Biochemist: The target is the ERV/ALR sulfhydryl oxidase domain of Frog virus 3 putative FAD-linked sulfhydryl oxidase 088R: GPFGPSGFGPSMWFTMHSGAAERAIRGGYLTENEKAAWESWLRNLWVCIPCESCRRHYMGIVNAVDFGSVNTGDKVFRLTVDIHNMVNARLNKPHVTLQKAICIY

The starting antibody Fv, numbered sequentially along each chain, is: VH: EVQLVQSGAEVKKPGESLKISCKGSGYSSTNYEIGWVRQMPGKGLEWMGDIDPEDSKITYSEKFKVQVTISADKSISTAYLQWSSLKASDTAMYYCARDDDDPFSDLIFAFAYWGQGTLVTVSS VL: DIVMTQTPLSLSVTPGQPASISCRSSQSLLYQYIRASFHWYLQKPGQSPQLLIYKASNRLSGVPDRFSGSGSGTDFTLKISRVEAEDVGVYYCSQYMYELWTFGQGTKVEIK

Modelled complex:
Amino acid sequence: GPFGPSGFGPSMWFTMHSGAAERAIRGGYLTENEKAAWESWLRNLWVCIPCESCRRHYMGIVNAVDFGSVNTGDKVFRLTVDIHNMVNARLNKPHVTLQKAICIY
Amino acid sequence: EVQLVQSGAEVKKPGESLKISCKGSGYSSTNYEIGWVRQMPGKGLEWMGDIDPEDSKITYSEKFKVQVTISADKSISTAYLQWSSLKASDTAMYYCARDDDDPFSDLIFAFAYWGQGTLVTVSS
Amino acid sequence: DIVMTQTPLSLSVTPGQPASISCRSSQSLLYQYIRASFHWYLQKPGQSPQLLIYKASNRLSGVPDRFSGSGSGTDFTLKISRVEAEDVGVYYCSQYMYELWTFGQGTKVEIK
């Protein structure tokens, strides 16, 4: 199914990466509202994670993000790839390279 | 208050097995990572591996993954480090350490709490 | 694996003088927008290590404000503005990423 017991399903990753990729294409700096929206959304995605250990791990990742530095679409896209790879590392899944992520999204 | 109490010092001969323990208290959750850190005499700290007792996920340092076994019994809040065949080079102080169990804590992925250490001496 | 390299490995300081310890990681690309879980620990003589600075720059409760951490990417620094006798020990940097922990070699701080 689209959701696994240990993390996000493919649909959530696709949504996250595609949104960030589209913003990266538009260029420029994020507005303050966009920065706040990305930060709030990413910080609260833990509610969508059914596995308690995975939820804690995701929260550890997102609490380490320097959201102040993430002020362009390119940076948001890179951040979403980095988060995805840190989650995949715990789940023993292959990393998605930045180059491969750019091609897909 | 979180406390980690390790089993006592051990004097062993090469080839013997050994299992040392790290018992936690002052918390009710099993949602944390607890790790083992080696310090050889006069040397620095080396991470050996860790375990999440809630889902039994174990991660080993590449250096140590064939040398030791990490396990836990969450019903008694105890983590273990075990050798099947000790070598003289295993002589060291062994610490357990864990991060914070609060999912909102800035101390997740930090060794915020440490045991007192277990000295293992392996002599020929 | 990520290698953490500390400099200097030993430091002898006159009481009241500043001290500075550097820590460099072998990989910088993994930490661009996600701060490494980069921490400083102090191991006083005969004691277990203790967490001093977490997430590069945040002092743990009870740590004096003469300790400050800074850095990002590959280069991190711990500064002690005025070294006191109780600051003697071995300082270790560490990081956590991709389920792996690594420590630096340690920096021994002594009072002259």

Structural biologist: Every structure and effect on binding here comes from computation, not experiment.

Biochemist: What happens with heavy-chain Asp100 to Glu and Phe104 to Trp, plus light-chain Leu29 to Asp and Tyr33 to Asp?

Structural biologist: Predicted affinity falls sharply, so the start remains the working design. Originally, heavy-chain Phe104 rests against target Trp46 and Met59, and light-chain Tyr33 against target Val70, Lys75 and Arg78. The variant cannot be placed reliably, leaving no new contacts to interpret.

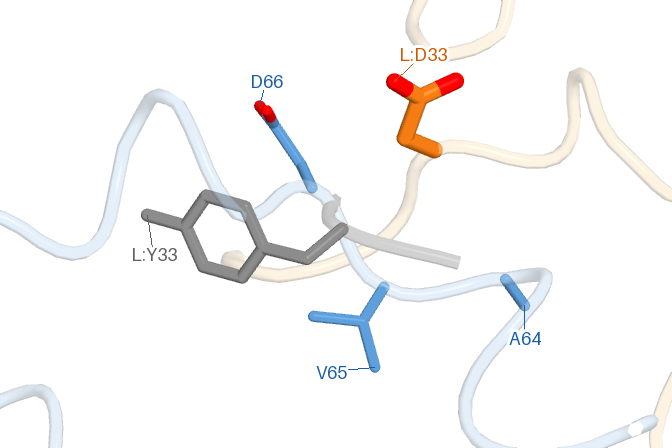
Light-chain Tyr33 to Asp near target Ala64, Val65 and Asp66, with the old binder overlaid on the new pose: old side chain gray, new orange, target blue. In every panel, a dashed line is a polar contact in that particular model; only those that persist from model to model count as bonds in the text.

Biochemist: And heavy-chain Phe104 to Trp alone?

Structural biologist: It is expected to be a much weaker binder. Again no dependable binding arrangement emerges, which suggests that the larger indole does not fit where the phenyl ring meets target Trp46 and Met59.

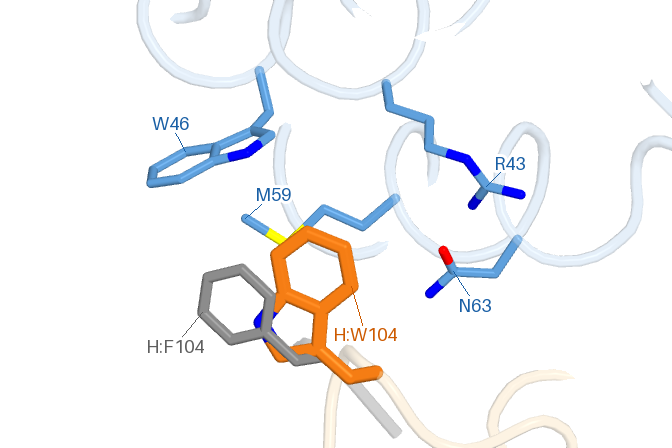
Heavy-chain Phe104 to Trp beside target Arg43, Trp46, Met59 and Asn63.

Biochemist: What about heavy-chain Pro103 to Ile and Ile108 to Gln, both in CDR-H3?

Structural biologist: Predicted affinity probably decreases, and neither is kept. Ile103 extends proline's contact with target Met59 to Trp46, Arg55 and Arg56. Gln108 trades packing against target Gly60 for a hydrogen bond to the Arg56 backbone. These contacts don't explain a decline.

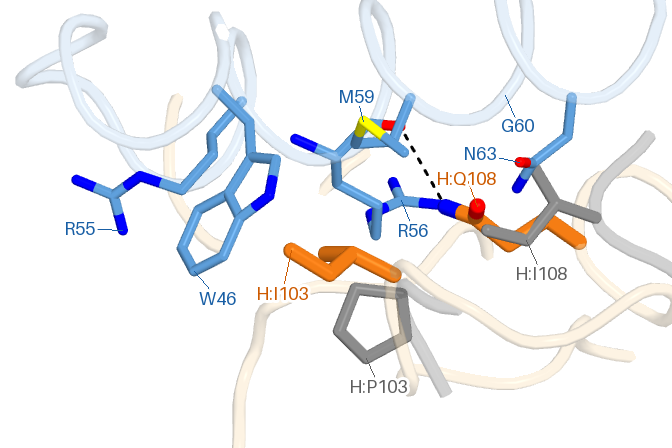
Heavy-chain Pro103 to Ile and Ile108 to Gln, with target Trp46, Arg56, Met59 and Gly60.

Biochemist: How does heavy-chain Phe104 to Tyr fare?

Structural biologist: It comes out behind in the prediction. The ring still meets target Trp46 and Met59, but its hydroxyl may be unwelcome on that nonpolar patch. Elsewhere, heavy-chain Asp55 loses its salt bridge to target Arg90. Phenylalanine stays.

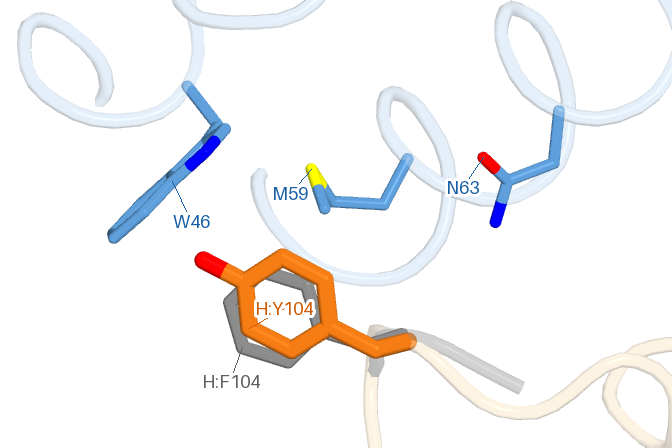
Heavy-chain Phe104 to Tyr beside target Trp46, Met59 and Asn63.

Biochemist: The next step combines heavy-chain Glu54 to Ser with light-chain Arg35 to Lys, Ala56 to Val and Met97 to Arg.

Structural biologist: Predicted affinity is about unchanged, so none is adopted. Ser54 removes a like charge near target Glu52, while Lys35 lacks arginine's salt bridge to target Asp66; those effects might offset each other. The other positions make no lasting target contact.

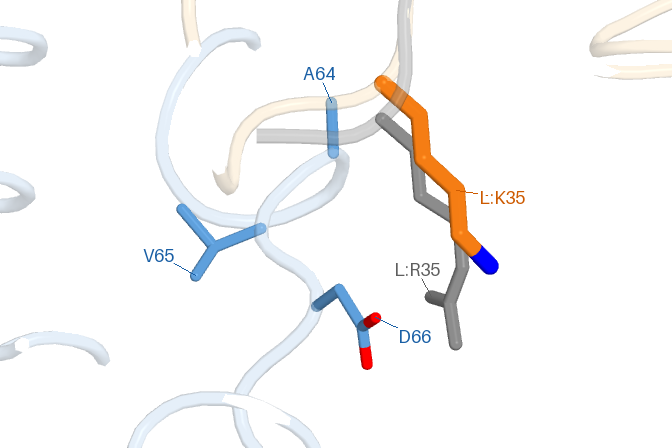
Light-chain Arg35 to Lys with target Ala64, Val65 and Asp66.

Biochemist: And heavy-chain Glu33 to Asp and Ile108 to Asp, with light-chain Tyr33 to Phe and Tyr98 to Asp?

Structural biologist: Predicted affinity falls, and the set is dropped. Light-chain Phe33 additionally reaches target Ser69 and Leu79. However, heavy-chain Asp108 only grazes target Gly60, and light-chain Asp98 loosens the contact with target Ala89 and His95. Replacing large packing groups with short, charged ones may be the cost.

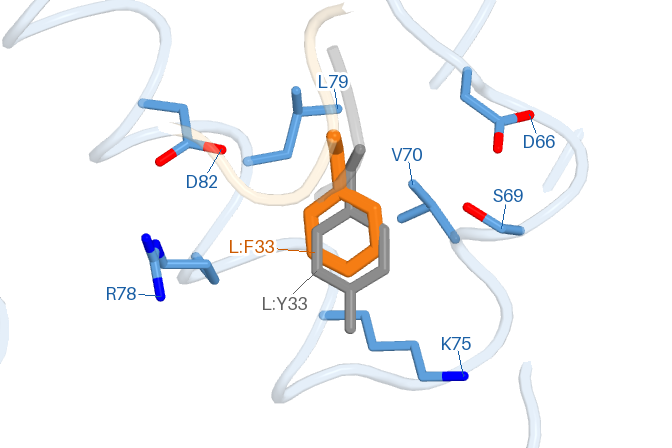
Light-chain Tyr33 to Phe among target Ser69, Val70, Lys75, Arg78 and Leu79.

Biochemist: What does light-chain Tyr33 to Phe do by itself?

Structural biologist: Predicted affinity rises, and this becomes the working design. This CDR-L1 residue keeps its backbone hydrogen bond with target Asp66 and its packing against Val70, Lys75 and Arg78, and adds Leu79. Without the hydroxyl, the ring presumably settles better among those aliphatic groups.

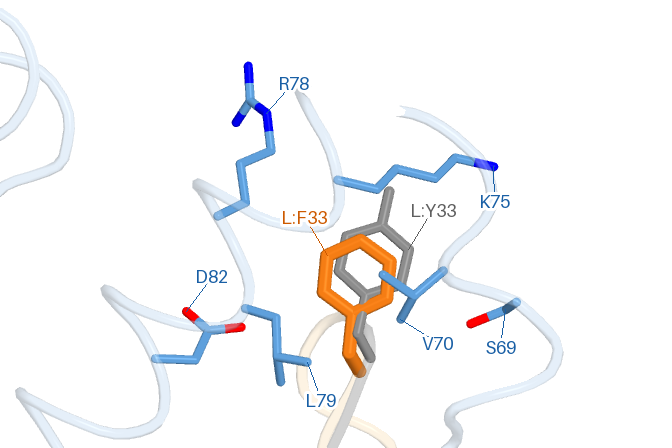
Light-chain Tyr33 to Phe with target Val70, Lys75, Arg78 and Leu79.

Biochemist: What about heavy-chain Glu33 to Asp together with Pro103 to Ile?

Structural biologist: The pair comes out ahead in the prediction and joins the working design. Glu33 formed a salt bridge with target Arg90; Asp33 also engages Arg56. Pro103 lay against target Arg56, whereas branched Ile103 also covers Trp46, Arg55 and Met59. Charge pairing and broader packing could each contribute.

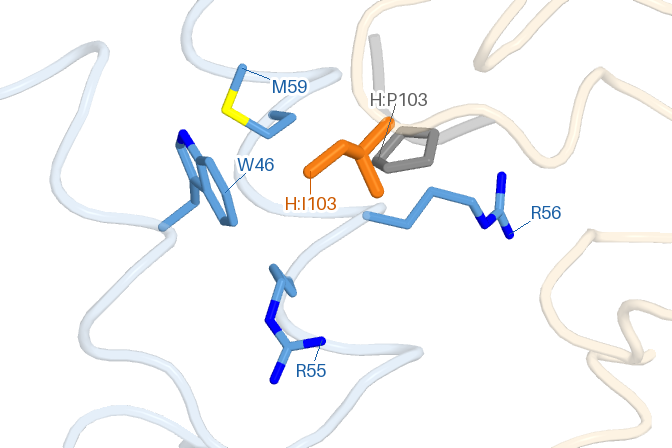
Heavy-chain Pro103 to Ile against target Trp46, Arg55, Arg56 and Met59.

Biochemist: And light-chain Arg35 to Lys on its own?

Structural biologist: Predicted affinity decreases, so arginine stays. Lysine preserves the backbone hydrogen bond with target Ala64 but gives up the packing and salt bridge with Asp66. Contacts also shift elsewhere, including loss of the bond from light-chain Gln32 to target Asp82, so the cause is uncertain.

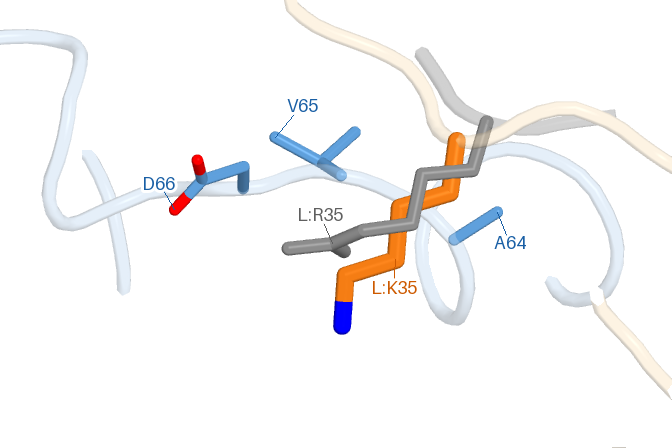
Light-chain Arg35 to Lys beside target Ala64, Val65 and Asp66.

Biochemist: How about heavy-chain Ile108 to Gln with light-chain Trp101 to Tyr?

Structural biologist: That comes out far behind in the prediction and is discarded. Gln108 hydrogen-bonds to the backbone of target Arg56, replacing isoleucine's packing there. Light-chain position 101 has no persistent target contact either way. It might support the loops, but the contacts hardly explain so large a loss.

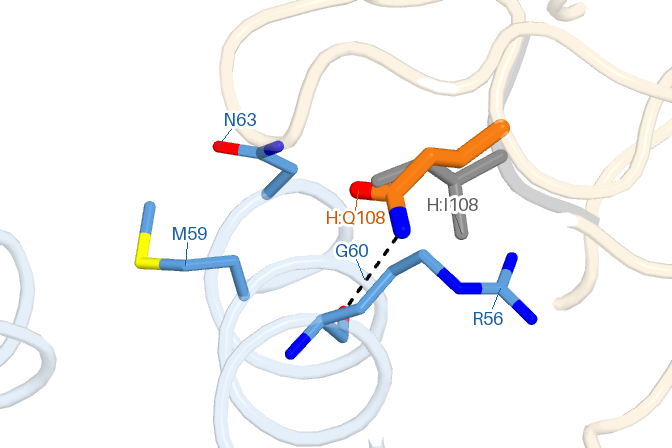
Heavy-chain Ile108 to Gln near target Arg56, Met59, Gly60 and Asn63.

Biochemist: What follows from heavy-chain Ile34 to Val and Asp99 to Thr, with light-chain Gln32 to Glu and Tyr96 to Phe?

Structural biologist: Predicted affinity increases, and all four enter the working design. Light-chain Gln32 hydrogen-bonded to target Asp82; Glu32 holds it through the backbone and adds a salt bridge to target Arg78. Heavy-chain Thr99 gives up a salt bridge to target Arg56, while Val34 and light-chain Phe96 make little or no contact. Elsewhere, heavy-chain Phe109 gains packing on target Met86. No single substitution can take the credit.

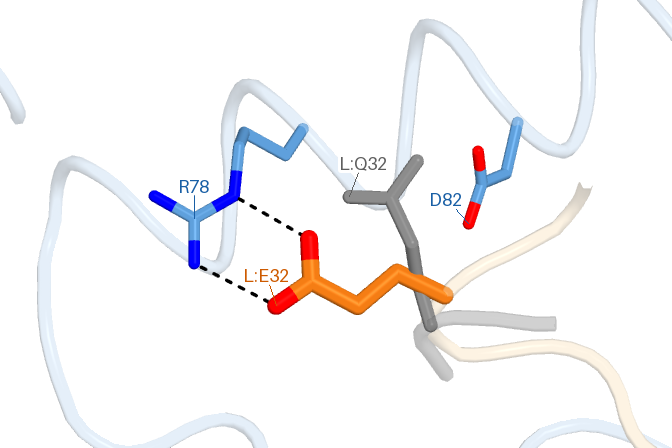
Light-chain Gln32 to Glu with target Arg78 and Asp82.

Biochemist: And light-chain Glu99 to Asp, in CDR-L3?

Structural biologist: Predicted affinity holds roughly level, and glutamate stays. The shorter side chain still touches target Arg90 but loses Ala89 and the hydrogen bond to His57, suggesting that those contacts are dispensable.

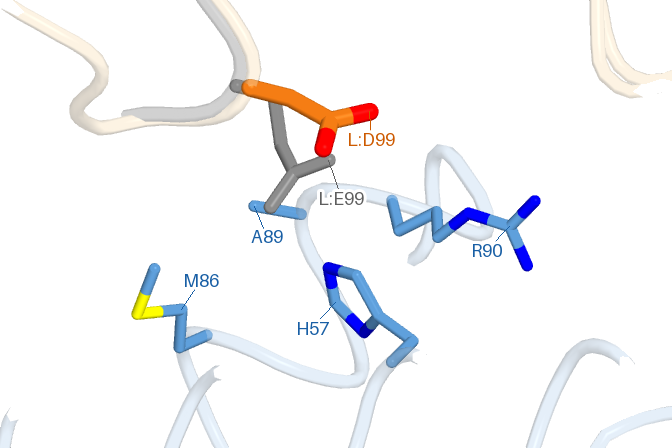
Light-chain Glu99 to Asp near target His57, Met86, Ala89 and Arg90.

Biochemist: What about light-chain Glu32 to Tyr?

Structural biologist: It roughly ties in the prediction and is not adopted. Tyrosine replaces the salt bridge to target Arg78 with a hydrogen bond and packing against it. A negative charge therefore seems optional here.

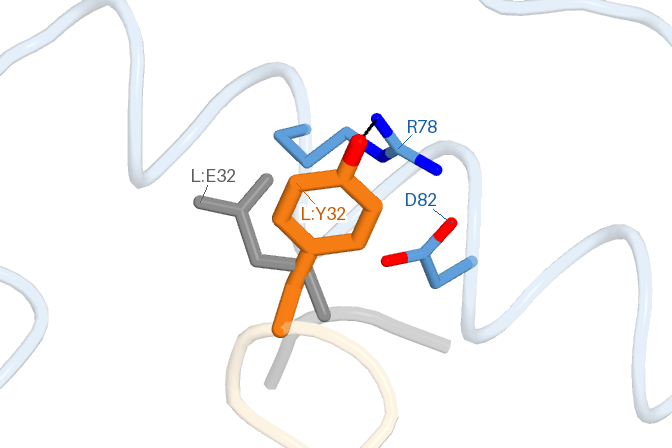
Light-chain Glu32 to Tyr beside target Arg78 and Asp82.

Biochemist: The next step pairs light-chain Met97 to Val with Trp101 to Tyr.

Structural biologist: That is expected to be a weaker binder, so both are dropped. Neither position consistently touches the target before or after, yet packing against target Asp66, Asn85 and Met86 is lost elsewhere. An indirect effect on loop shape is plausible.

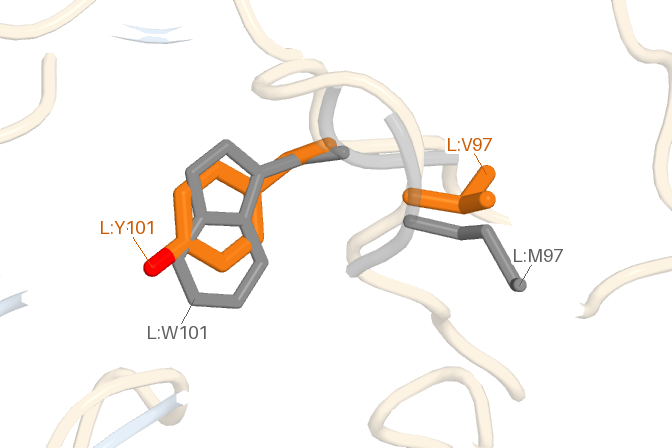
Light-chain Met97 to Val and Trp101 to Tyr, with no target residue close enough to show.

Biochemist: What does heavy-chain Asp33 to Arg do?

Structural biologist: Predicted affinity barely moves, and aspartate remains. The salt bridge to target Arg56 disappears, and the new positive charge sits near target Arg90. That looks unfavorable, so the contacts don't account for the tolerance.

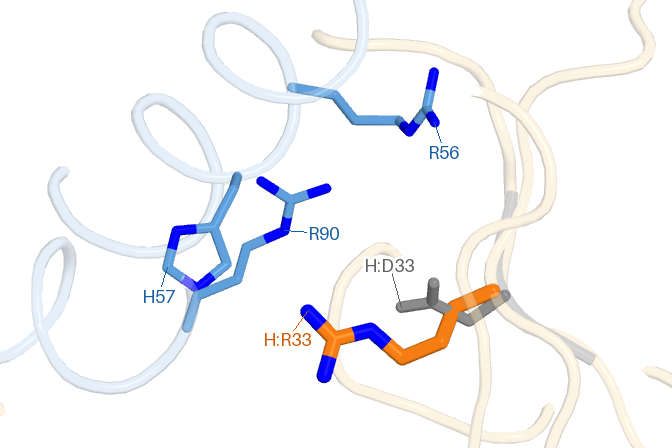
Heavy-chain Asp33 to Arg near target Arg56, His57 and Arg90.

Biochemist: And heavy-chain Asp55 to Trp, with light-chain Glu32 to Gln, Arg35 to Asn and Glu99 to Gln?

Structural biologist: Predicted affinity falls, and none is kept. Trp55 spreads from target Ser53 onto Cys51, Cys54, Arg90 and Leu91, and Gln99 adds a hydrogen bond to target Arg90. Meanwhile, light-chain Gln32 and Asn35 lose the salt bridges to target Arg78 and Asp66. Heavy-chain Phe104 also leaves target Met59, so the blame cannot be assigned.

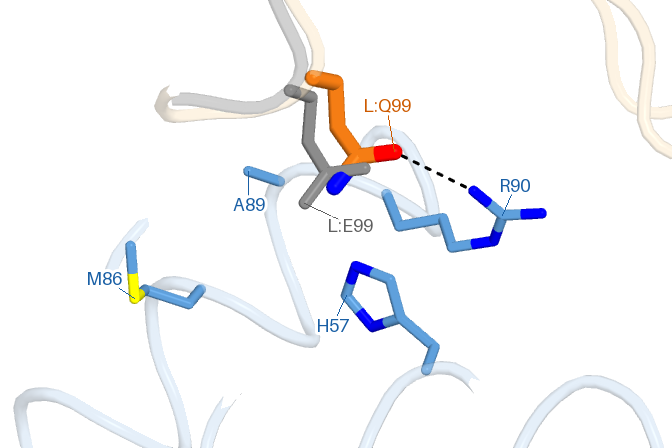
Light-chain Glu99 to Gln with target His57, Met86, Ala89 and Arg90.

Biochemist: How about heavy-chain Asp52 to Asn, with light-chain Tyr31 to Asn, Phe33 to Tyr and Lys55 to Thr?

Structural biologist: This set comes out behind the working design in the prediction. Neutral Asn52 loses the salt bridges to target Arg56 and Arg90. On the light chain, Asn31 loses target Asn85 and Met86, Tyr33 loses target Leu79, and Thr55 no longer bonds to target Asn63. Given the earlier single substitution, restoring tyrosine probably contributes.

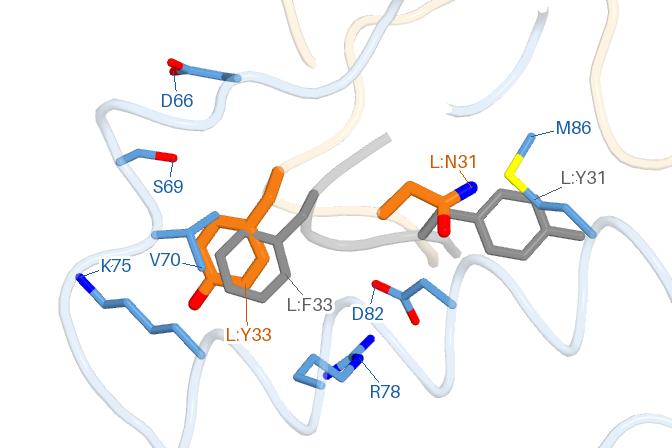
Light-chain Phe33 to Tyr and Tyr31 to Asn, with target Val70, Lys75, Arg78, Asp82 and Met86.

Biochemist: And heavy-chain Glu54 to Gly and Ile108 to Gln, with light-chain Arg35 to Lys and Ala56 to Val?

Structural biologist: Predicted affinity is much the same, so the working design stands. Gly54 removes the like charge near target Glu52. Gln108 gives up packing on target Arg56 and Met59 but bonds to the Gly60 backbone. Light-chain Lys35 loses the salt bridge to target Asp66, and Val56 stays off the interface. Gains and losses may cancel.

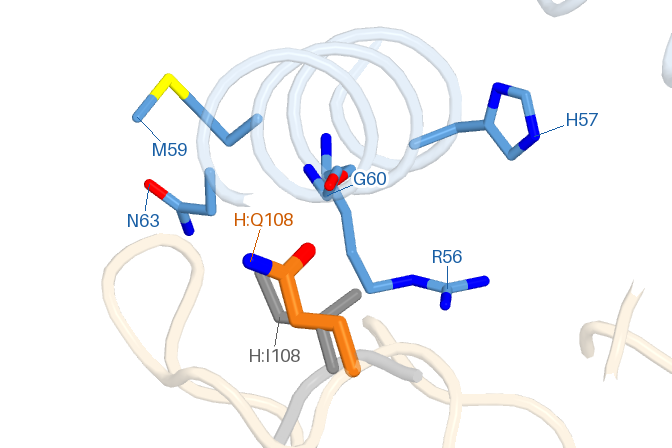
Heavy-chain Ile108 to Gln among target Arg56, His57, Met59, Gly60 and Asn63.

Biochemist: What about light-chain Arg35 to Val?

Structural biologist: It comes out about even in the prediction and is not adopted. Valine loses the packing and salt bridge with target Asp66 but retains the backbone bond with Ala64. The missing salt bridge alone is thus unlikely to explain lysine's earlier result.

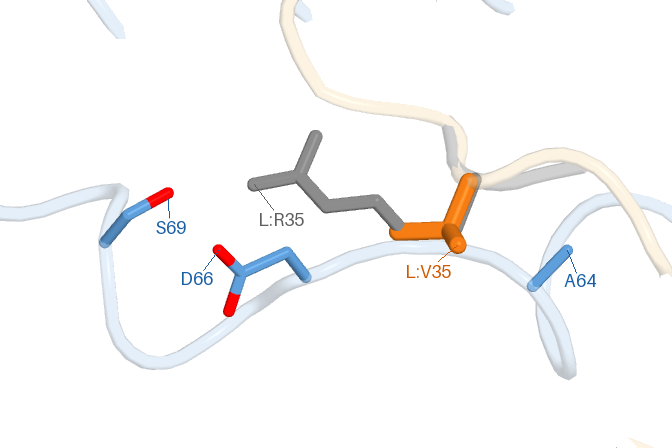
Light-chain Arg35 to Val beside target Ala64, Asp66 and Ser69.

Biochemist: Which design is best overall?

Structural biologist: The working design carrying heavy-chain Asp33, Val34, Thr99 and Ile103, with light-chain Glu32, Phe33 and Phe96. It is expected to be a far stronger binder than the start, and its interface is modelled with confidence.

Its sequence is: VH: EVQLVQSGAEVKKPGESLKISCKGSGYSSTNYDVGWVRQMPGKGLEWMGDIDPEDSKITYSEKFKVQVTISADKSISTAYLQWSSLKASDTAMYYCARTDDDIFSDLIFAFAYWGQGTLVTVSS VL: DIVMTQTPLSLSVTPGQPASISCRSSQSLLYEFIRASFHWYLQKPGQSPQLLIYKASNRLSGVPDRFSGSGSGTDFTLKISRVEAEDVGVYYCSQFMYELWTFGQGTKVEIK

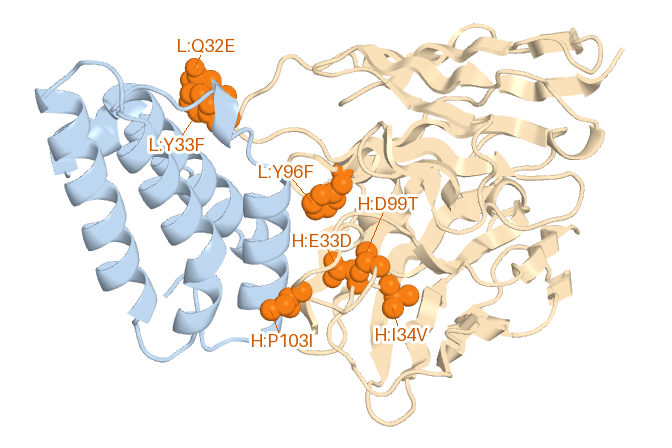
The whole final complex, with the target pale blue, the binder pale orange and side chains that differ from the start as orange spheres.

Biochemist: So what does this target want from a binder?

Structural biologist: The predictions favor nonpolar packing from CDR-H3 and CDR-L1. The clearest preferences are phenylalanine at heavy-chain 104, against target Trp46 and Met59, and at light-chain 33, against target Val70, Lys75, Arg78 and Leu79. Heavy-chain Ile103, Ile108 and Phe109 and light-chain Tyr31 and Ile34 extend that packing.

Around it, the favored design pairs heavy-chain Asp52 with target Arg56 and Arg90, and bonds the CDR-L1 backbone to target Ala64 and Asp66. Glutamate or tyrosine at light-chain 32 suits target Arg78, while heavy-chain 33 tolerates even charge reversal.

The predictions argue against tyrosine at either key phenylalanine, tryptophan at heavy-chain 104 and lysine at light-chain 35. Light-chain Trp101 to Tyr also looks risky, although it appears only alongside other substitutions.